Student: How does a small helical binder hold on to a site where greasy strand side chains lie among charged and polar groups? The target is a YokE-like PH domain-containing protein from Nocardia.

Target sequence: MDEFRRFADLTKSGGPYAGTAPSDVVYALAALAGGNDIEASHVWYTSEGRETTWVGLWLVPAGLIYVTAAYNEPNWTGTRESNAGRRRPSIFLSWYRRTADIKAIGINSIDGGSDPAGKQLVLHGEAVLELEGKPRQLTVKFGDAGSGASELLTKLRDRL

Starting minibinder: MDQELLEFMVEQIKNSLRNQGKKYTEETKKDVLYLFKKHLQDEYPDLTDEIILEAFKISKERYG

Folding the sequences together gives this model.
């Protein structure tokens, strides 16, 4: 599997509209990951009006990778980019943070219930990662079907 | 005014406009204000309209 495709596969969005991210996100992931294994991923995009926003989080052994890219195109995905040519993002932010630089995982809002068997809690809500430096925080929604957020947050918590 | 956040926004405005091939105009100032509040305010809760507008002015002077 070629290197671009390997990283592009790690940008597959959760939820009902599965797709991989535009190349800006793939390249940023590749640059920030280096040779590290990706141990968890949480990627999603939204499209509203004439805008598409991609957000991705990836956990590596010693850190957390964040990429966000906003585009002035509706439903702008890697597939659209392959067909229509590259569009550059209007907002592009990426960083790597060591897990040692994450001060806290807080819960901003929470809801829940039991699974159908009544054995386990099913939780959804919003976590806030408190970071050293700037940005000082990052908000992560979790619990949506097909989302990688809960697994990523669990693995991150275990490393604090 | 938070000078570290201001400088960060100056550079982000430059990057945004260069990525889009756009110039520093009244129209792009309005677009930047909207986009930056929408996309960055959660991570940068101290971000204000005043900071974005001042950053646009400085970015234009420096890179325009």
């Amino acid at each position: 599997m070629d290197e671009f495709r390997r990283f592009a596969d790690l940008t597959k969005s959760g939820g009902p509209y599965a797709g991989t991210a535009p190349s800006d996100v793939v390249y940023a992931l590749a640059a920030l990951a280096g040779g590290n294994d990706i141990e968890a991923s949480h990627v999603w995009y939204t499209s509203e009006g004439r805008e598409t926003t991609w957000v991705g989080l990836w956990l590596v052994p010693a850190g957390l990778i964040y990429v966000t890219a906003a585009y002035n195109e509706p439903n702008w995905t890697g597939t659209r980019e392959s067909n229509a040519g590259r569009r550059r993002p209007s907002i592009f932010l990426s960083w790597y943070r060591r897990t040692a630089d994450i001060k806290a995982i807080g819960i901003n809002s929470i809801d829940g219930g039991s699974d159908p068997a009544g054995k386990q809690l099913v939780l959804h809500g919003e976590a806030v990662l408190e970071l050293e430096g700037k940005p000082r925080q990052l908000t992560v929604k979790f619990g949506d079907a097909g989302s990688g957020a809960s697994e990523l947050l669990t693995k991150l918590r275990d490393r604090l | 005014m938070d000078q570290e956040l201001l400088e960060f926004m100056v550079e982000q405005i430059k990057n945004s406009l260069r990525n889009q091939g756009k110039k520093y105009t009244e129209e792009t100032k309005k677009d930047v204000l909207y986009l930056f509040k929408k996309h960055l305010q959660d991570e940068y809760p101290d971000l204000t309209d005043e900071i974005i507008l001042e950053a646009f002015k400085i970015s234009k002077e420096r890179y325009g």

Tutor: It has to cover nonpolar surface without leaving polar groups cut off from water and unpaired. All structures and binding outcomes here are computed, with no experiment behind them.

Student: Take aspartate in place of Leu35, which sits in the binder's second helix against target Ile91. Is predicted binding up, down or flat?

Tutor: Down. Asp35 gives up that contact and lies near target Glu51, so like charges probably repel. The starting design remains the incumbent, the best so far, on which each variant is built.

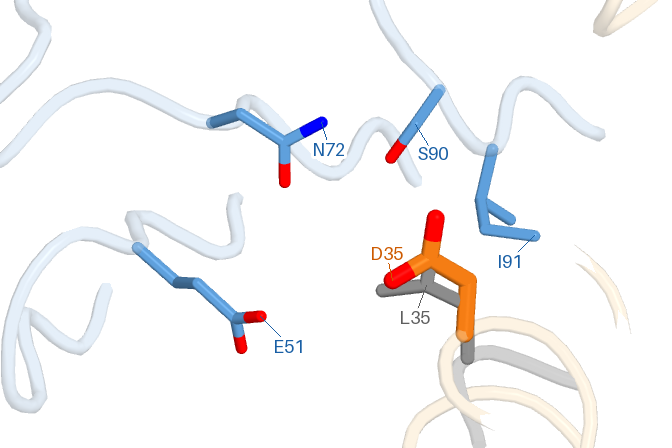
Aspartate (orange) in place of Leu35 (gray), with target Glu51 and Ile91 (blue). Throughout, dashed lines are the polar contacts of just the one model drawn; only those that persist from model to model count as bonds in the text.

Student: Binder His39 hydrogen-bonds to target Glu51 and rests against target Thr53, Ala70 and Ile91. Is tyrosine in its place predicted to strengthen or weaken binding?

Tutor: Predicted to weaken it. The variant cannot be placed reliably, so its contacts are unknown. The larger ring may not fit where histidine does.

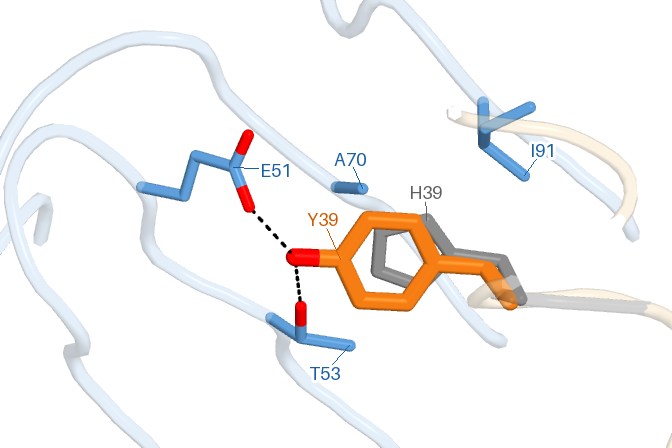
Tyrosine in place of His39, with target Glu51, Thr53, Ala70 and Ile91.

Student: In the first helix, Glu4 leans on target Lys134. Does threonine in its place make the binder stickier?

Tutor: No, about equally sticky in the prediction, so the incumbent stays. Thr4 has no lasting target contact, suggesting that the glutamate's contributes little.

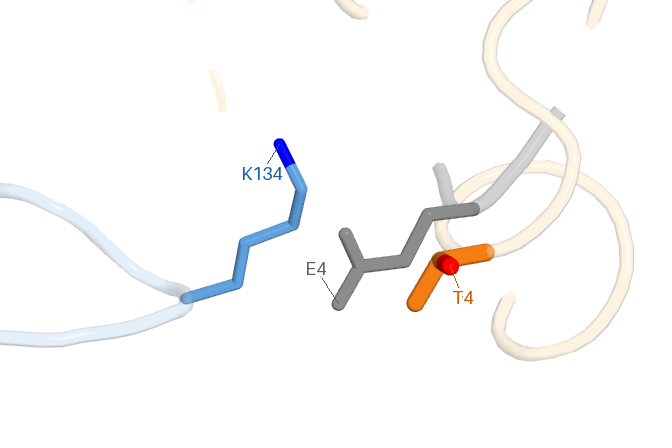
Threonine in place of Glu4, with target Lys134.

Student: Neither Ile13 in the binder's first helix nor its loop residue Asp46 steadily touches the target. With valine in place of Ile13 and glutamate in place of Asp46, does it bind more or less avidly?

Tutor: More avidly, the prediction suggests, and both edits carry forward. Glu46 forms salt bridges with target Lys134 and Arg136, while Val13 still has no steady contact. Glutamate's longer reach is a plausible cause, though neither edit is tested alone.

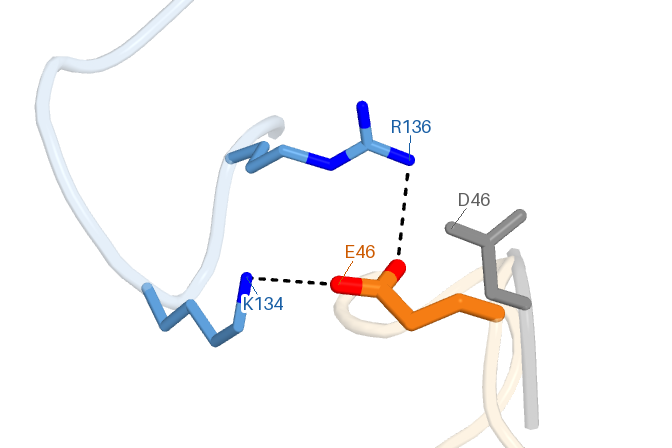
Glutamate in place of Asp46, with target Lys134 and Arg136.

Student: Next come leucine in place of Phe8, which touches target Leu93, and lysine in place of Glu43, which hydrogen-bonds to target Tyr66 and lies against it, Pro135 and Leu138. Up, down or flat?

Tutor: Predicted binding is up, making this the incumbent. Leu8 meets target Lys134, and Lys43 rests on target Tyr66. Binder Gln12 gains a hydrogen bond to target Phe92's backbone, and binder Leu35 and Leu40 reach target Ser90 and Ile91 respectively, though contacts with target Gln137 disappear. The helices may settle differently, but neither edit can take sole credit.

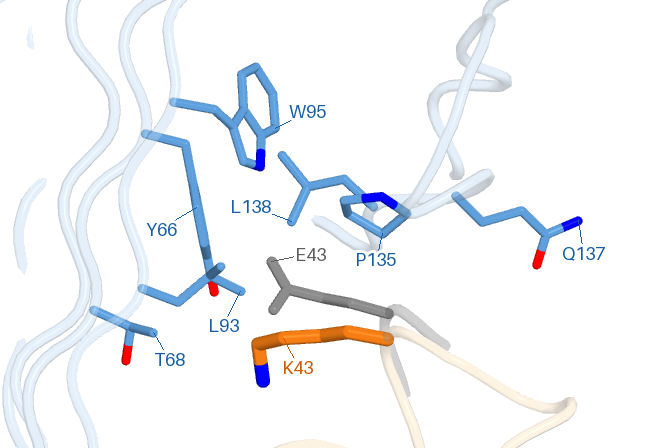
Lysine in place of Glu43, with target Tyr66, Pro135 and Leu138.

Student: Should leucine in place of Lys43, at the end of the second helix against target Tyr66, strengthen or weaken binding?

Tutor: Neither; predicted binding stays about the same, and lysine is kept. Leu43 touches target Tyr66 and Pro135, so the positive charge seems dispensable.

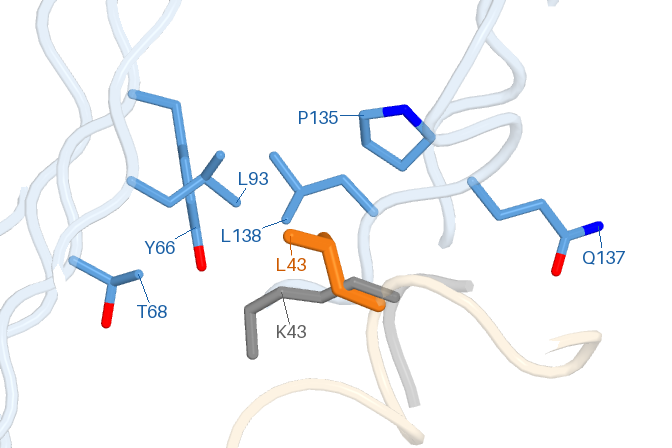
Leucine in place of Lys43, with target Tyr66 and Pro135.

Student: Phe36, in that same helix, presses on target Ile91. Does leucine in its place make the binder stickier?

Tutor: No, it is predicted to be far less sticky. Leu36 only grazes Ile91, and binder Leu40 loses its contact there. New hydrogen bonds from binder Gln20 to the target backbone apparently cannot make up for the thinner nonpolar packing.

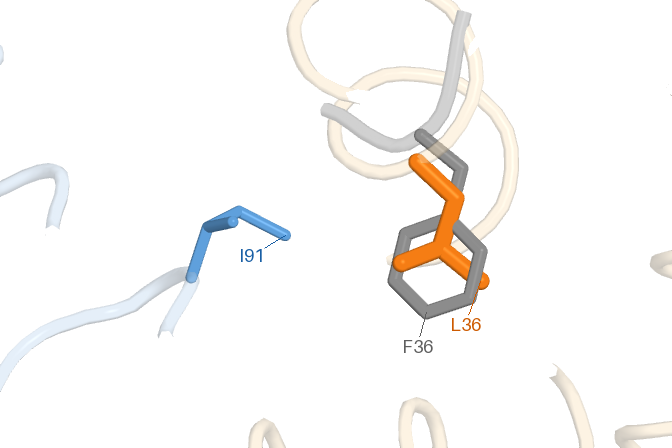
Leucine in place of Phe36, with target Ile91.

Student: Consider valine in place of Glu4, beside target Lys134, with tyrosine in place of Asn19, which lies against target Arg88 and Pro89 and hydrogen-bonds to the proline's backbone. More avid binding, or less?

Tutor: Far less, as modelled. Val4 still touches Lys134, while Tyr19 adds contact with target Phe92 but lacks the hydrogen bond. That loss may matter, although the pair leaves the blame unsettled.

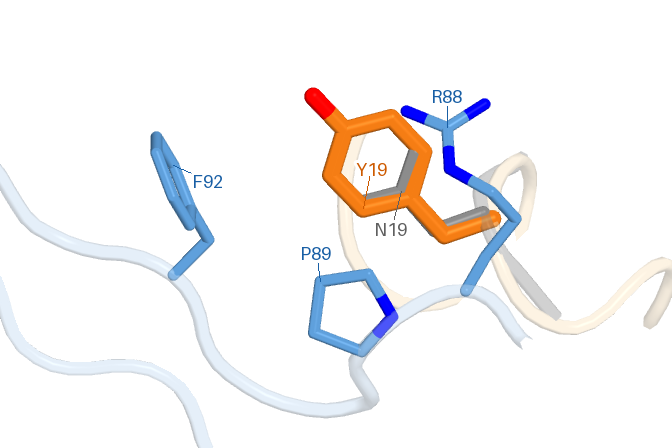
Tyrosine in place of Asn19, with target Arg88, Pro89 and Phe92.

Student: The binder's loop residue Tyr44 lies along target Lys134 and Pro135. With threonine in its place, is binding up, down or flat?

Tutor: Sharply down in the prediction. Thr44 keeps only Pro135, and binder Asn19 and Leu35 lose some packing. Threonine is probably too short to cover this target loop.

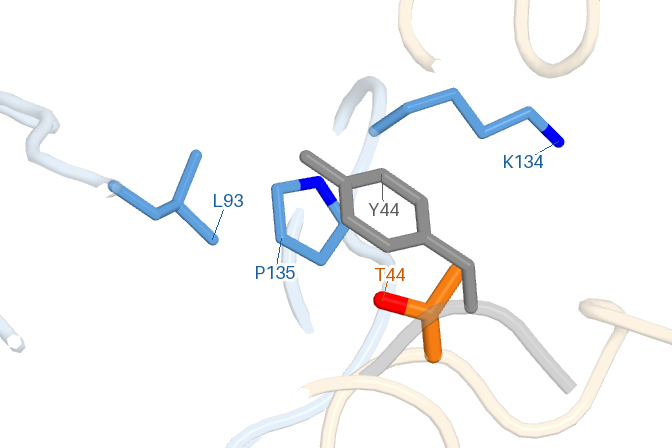
Threonine in place of Tyr44, with target Lys134 and Pro135.

Student: Is histidine in place of Phe36, the ring against target Ile91, predicted to strengthen or weaken binding?

Tutor: To weaken it greatly. His36 still meets Ile91, though binder Asn19 and Leu35 lose some packing. Taken with leucine, this suggests the position needs both bulk and a nonpolar face.

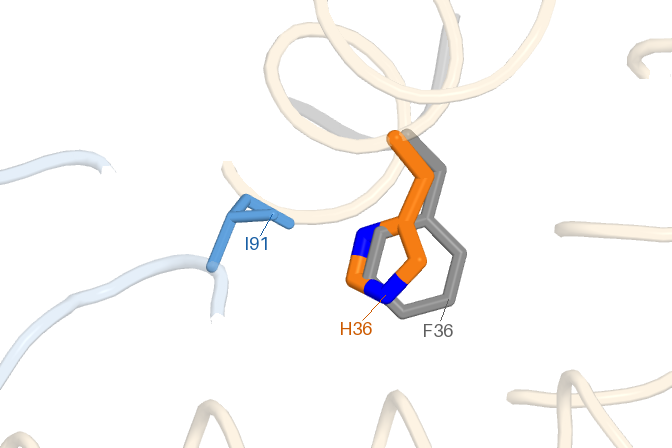
Histidine in place of Phe36, with target Ile91.

Student: What about glycine in place of Asp2, which forms a salt bridge with target Lys134, plus arginine in place of Lys43, against target Tyr66? Stickier?

Tutor: No, far less sticky by prediction. No trustworthy arrangement of the complex emerges, so contacts cannot explain the drop or assign it to either edit.

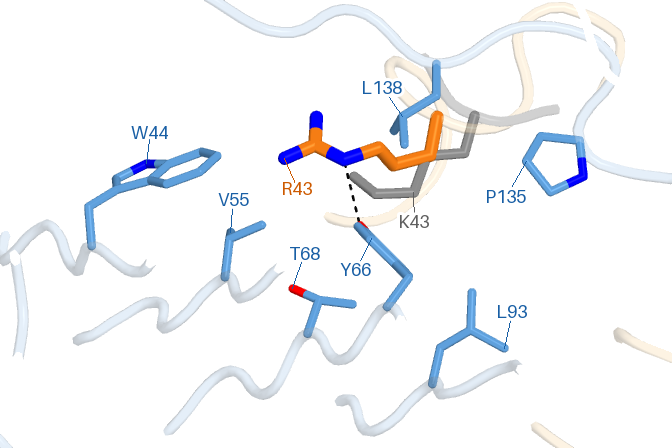
Arginine in place of Lys43, with target Tyr66, Pro135 and Leu138.

Student: Binder Glu4 and Tyr44 both touch target Lys134, and the tyrosine also meets target Pro135. With phenylalanine in place of each, does the binder hold more or less avidly?

Tutor: Less avidly, it is predicted. Those contacts persist, and Phe44 adds target Leu93, so the cause is unclear. Losing either the hydroxyl or the negative charge could contribute.

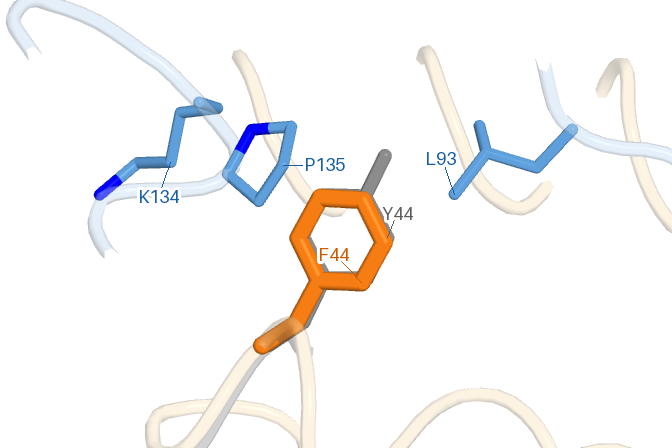
Phenylalanine in place of Tyr44, with target Leu93, Lys134 and Pro135.

Student: Now take tyrosine in place of Glu4, next to target Lys134, and methionine in place of Lys38, which makes a salt bridge to target Glu51. Which way does binding go?

Tutor: Far down, as computed. Tyr4 stays against Lys134, but Met38 finds no steady partner. The broken charge pair is a likely cost, though the tyrosine may share responsibility.

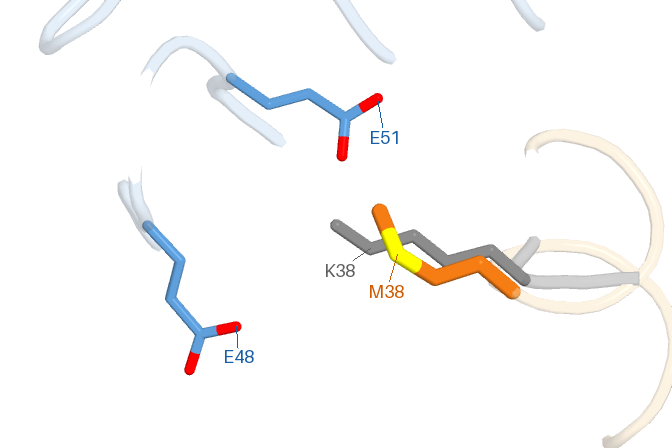
Methionine in place of Lys38, with target Glu48 and Glu51.

Student: Does glutamine in place of Lys43, which rests on target Tyr66, strengthen or weaken predicted binding?

Tutor: It is predicted to strengthen it greatly, and this variant becomes the incumbent. Gln43 hydrogen-bonds to target Tyr66 and Trp95 and nestles against target Pro135, Gln137 and Leu138, while its backbone bonds to that of target Arg136. Binder Asp42 also gains hydrogen bonds to target Gln137 and Thr139. A neutral amide can both donate and accept hydrogen bonds, which probably suits this partly greasy niche better than a charge or plain hydrocarbon.

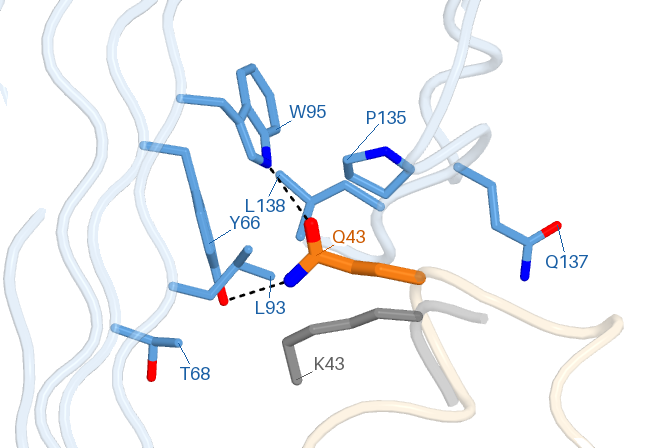
Glutamine in place of Lys43, with target Tyr66, Trp95, Pro135, Gln137 and Leu138.

Student: With glutamate in place of Tyr44, which covers target Lys134 and Pro135, is the binder stickier?

Tutor: No, less sticky as modelled. Glu44 touches both, but binder Glu46 loses its salt bridge to Lys134, and binder Asp42 its bond to target Thr139's backbone. Another acid may unsettle this already acidic stretch.

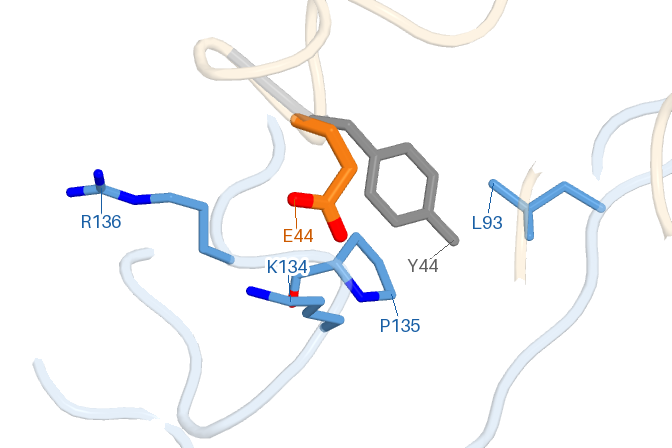
Glutamate in place of Tyr44, with target Lys134, Pro135 and Arg136.

Student: And lysine in place of Leu35, which touches target Ile91? Is binding more or less avid?

Tutor: Apparently neither; predicted binding looks unchanged, so leucine stays. Lys35 keeps the Ile91 contact, pairs with target Glu51 and hydrogen-bonds to target Asn72. Unlike aspartate, it complements the nearby charge, but the cost of shedding water may cancel the gain.

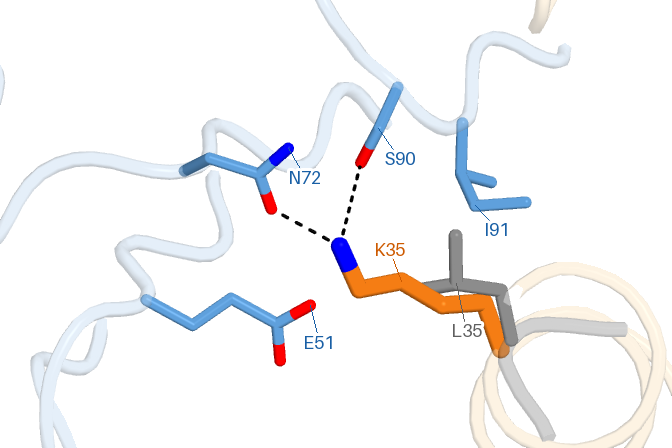
Lysine in place of Leu35, with target Glu51, Asn72 and Ile91.

Student: Suppose tyrosine in place of Asn19 comes alone, where the first helix meets target Arg88 and bonds to target Pro89's backbone. Up, down or flat?

Tutor: Down, by prediction. Tyr19 lies against target Arg88, Pro89 and Phe92 without the hydrogen bond. The added surface seems a poor trade for a well-placed amide.

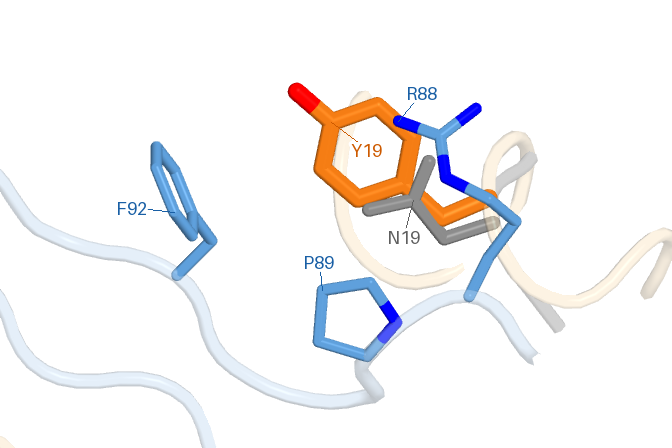
Tyrosine in place of Asn19, with target Arg88, Pro89 and Phe92.

Student: Would isoleucine in place of Leu5, a first-helix neighbour of target Lys134, strengthen or weaken binding?

Tutor: Neither; computed binding is about level, and the incumbent stands. Ile5 keeps that contact, although binder Leu8 loses its own. The similar side chains seem interchangeable here.

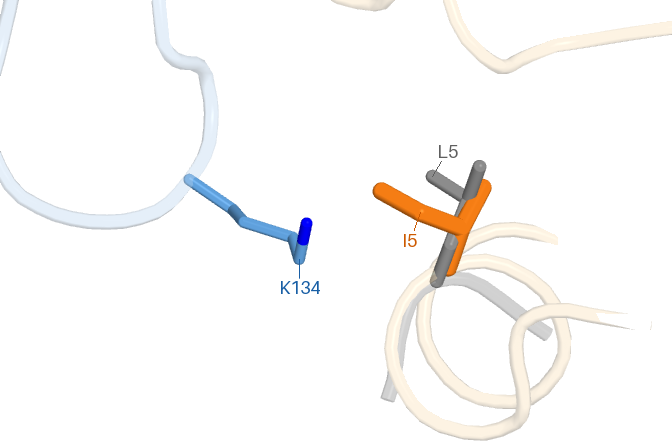
Isoleucine in place of Leu5, with target Lys134.

Student: Does glutamine in place of Asp2, a salt-bridge partner of target Lys134, make the binder stickier?

Tutor: No, it is expected to be less sticky. Gln2 holds no steady contact, and binder Gln43 slips off target Gln137. The negative charge near the binder's N-terminus probably matters.

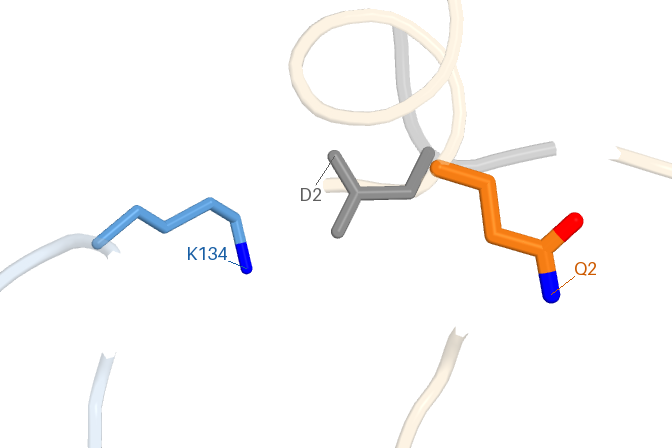
Glutamine in place of Asp2, with target Lys134.

Student: Which design ranks best overall?

Tutor: The incumbent carrying Leu8, Val13, Gln43 and Glu46. Its predicted binding is far better than the start's, and its interface is modelled with confidence.

Final sequence: MDQELLELMVEQVKNSLRNQGKKYTEETKKDVLYLFKKHLQDQYPELTDEIILEAFKISKERYG

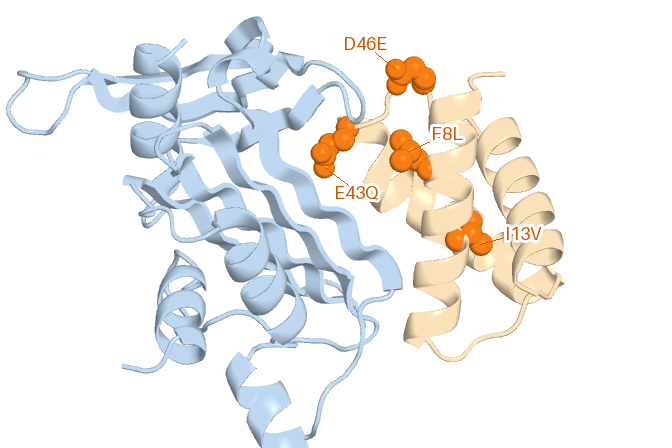
The final complex, with the target pale blue, the binder pale orange and side chains that differ from the start as orange spheres.

Student: So what does this target want from a binder?

Tutor: The predictions favor nonpolar cover over target Ile91, with a large greasy ring at binder position 36, supported by Leu40 and by leucine or lysine at 35. Beside that patch, they favor binder His39, and probably Lys38, as partners for target Glu51.

They also favor well-placed amides: glutamine at binder position 43 for target Tyr66 and Trp95, and asparagine at 19 for target Pro89's backbone. The target loop bearing Lys134 and Arg136 appears best served by an acid at binder position 2, probably glutamate at 46, and tyrosine at 44.

They disfavor an acid at binder position 35 or 44, a short side chain at 44, a smaller or more polar one at 36, and tyrosine at 19 or 39. Extra contact is no guarantee of better predicted binding, especially when it costs an existing hydrogen bond.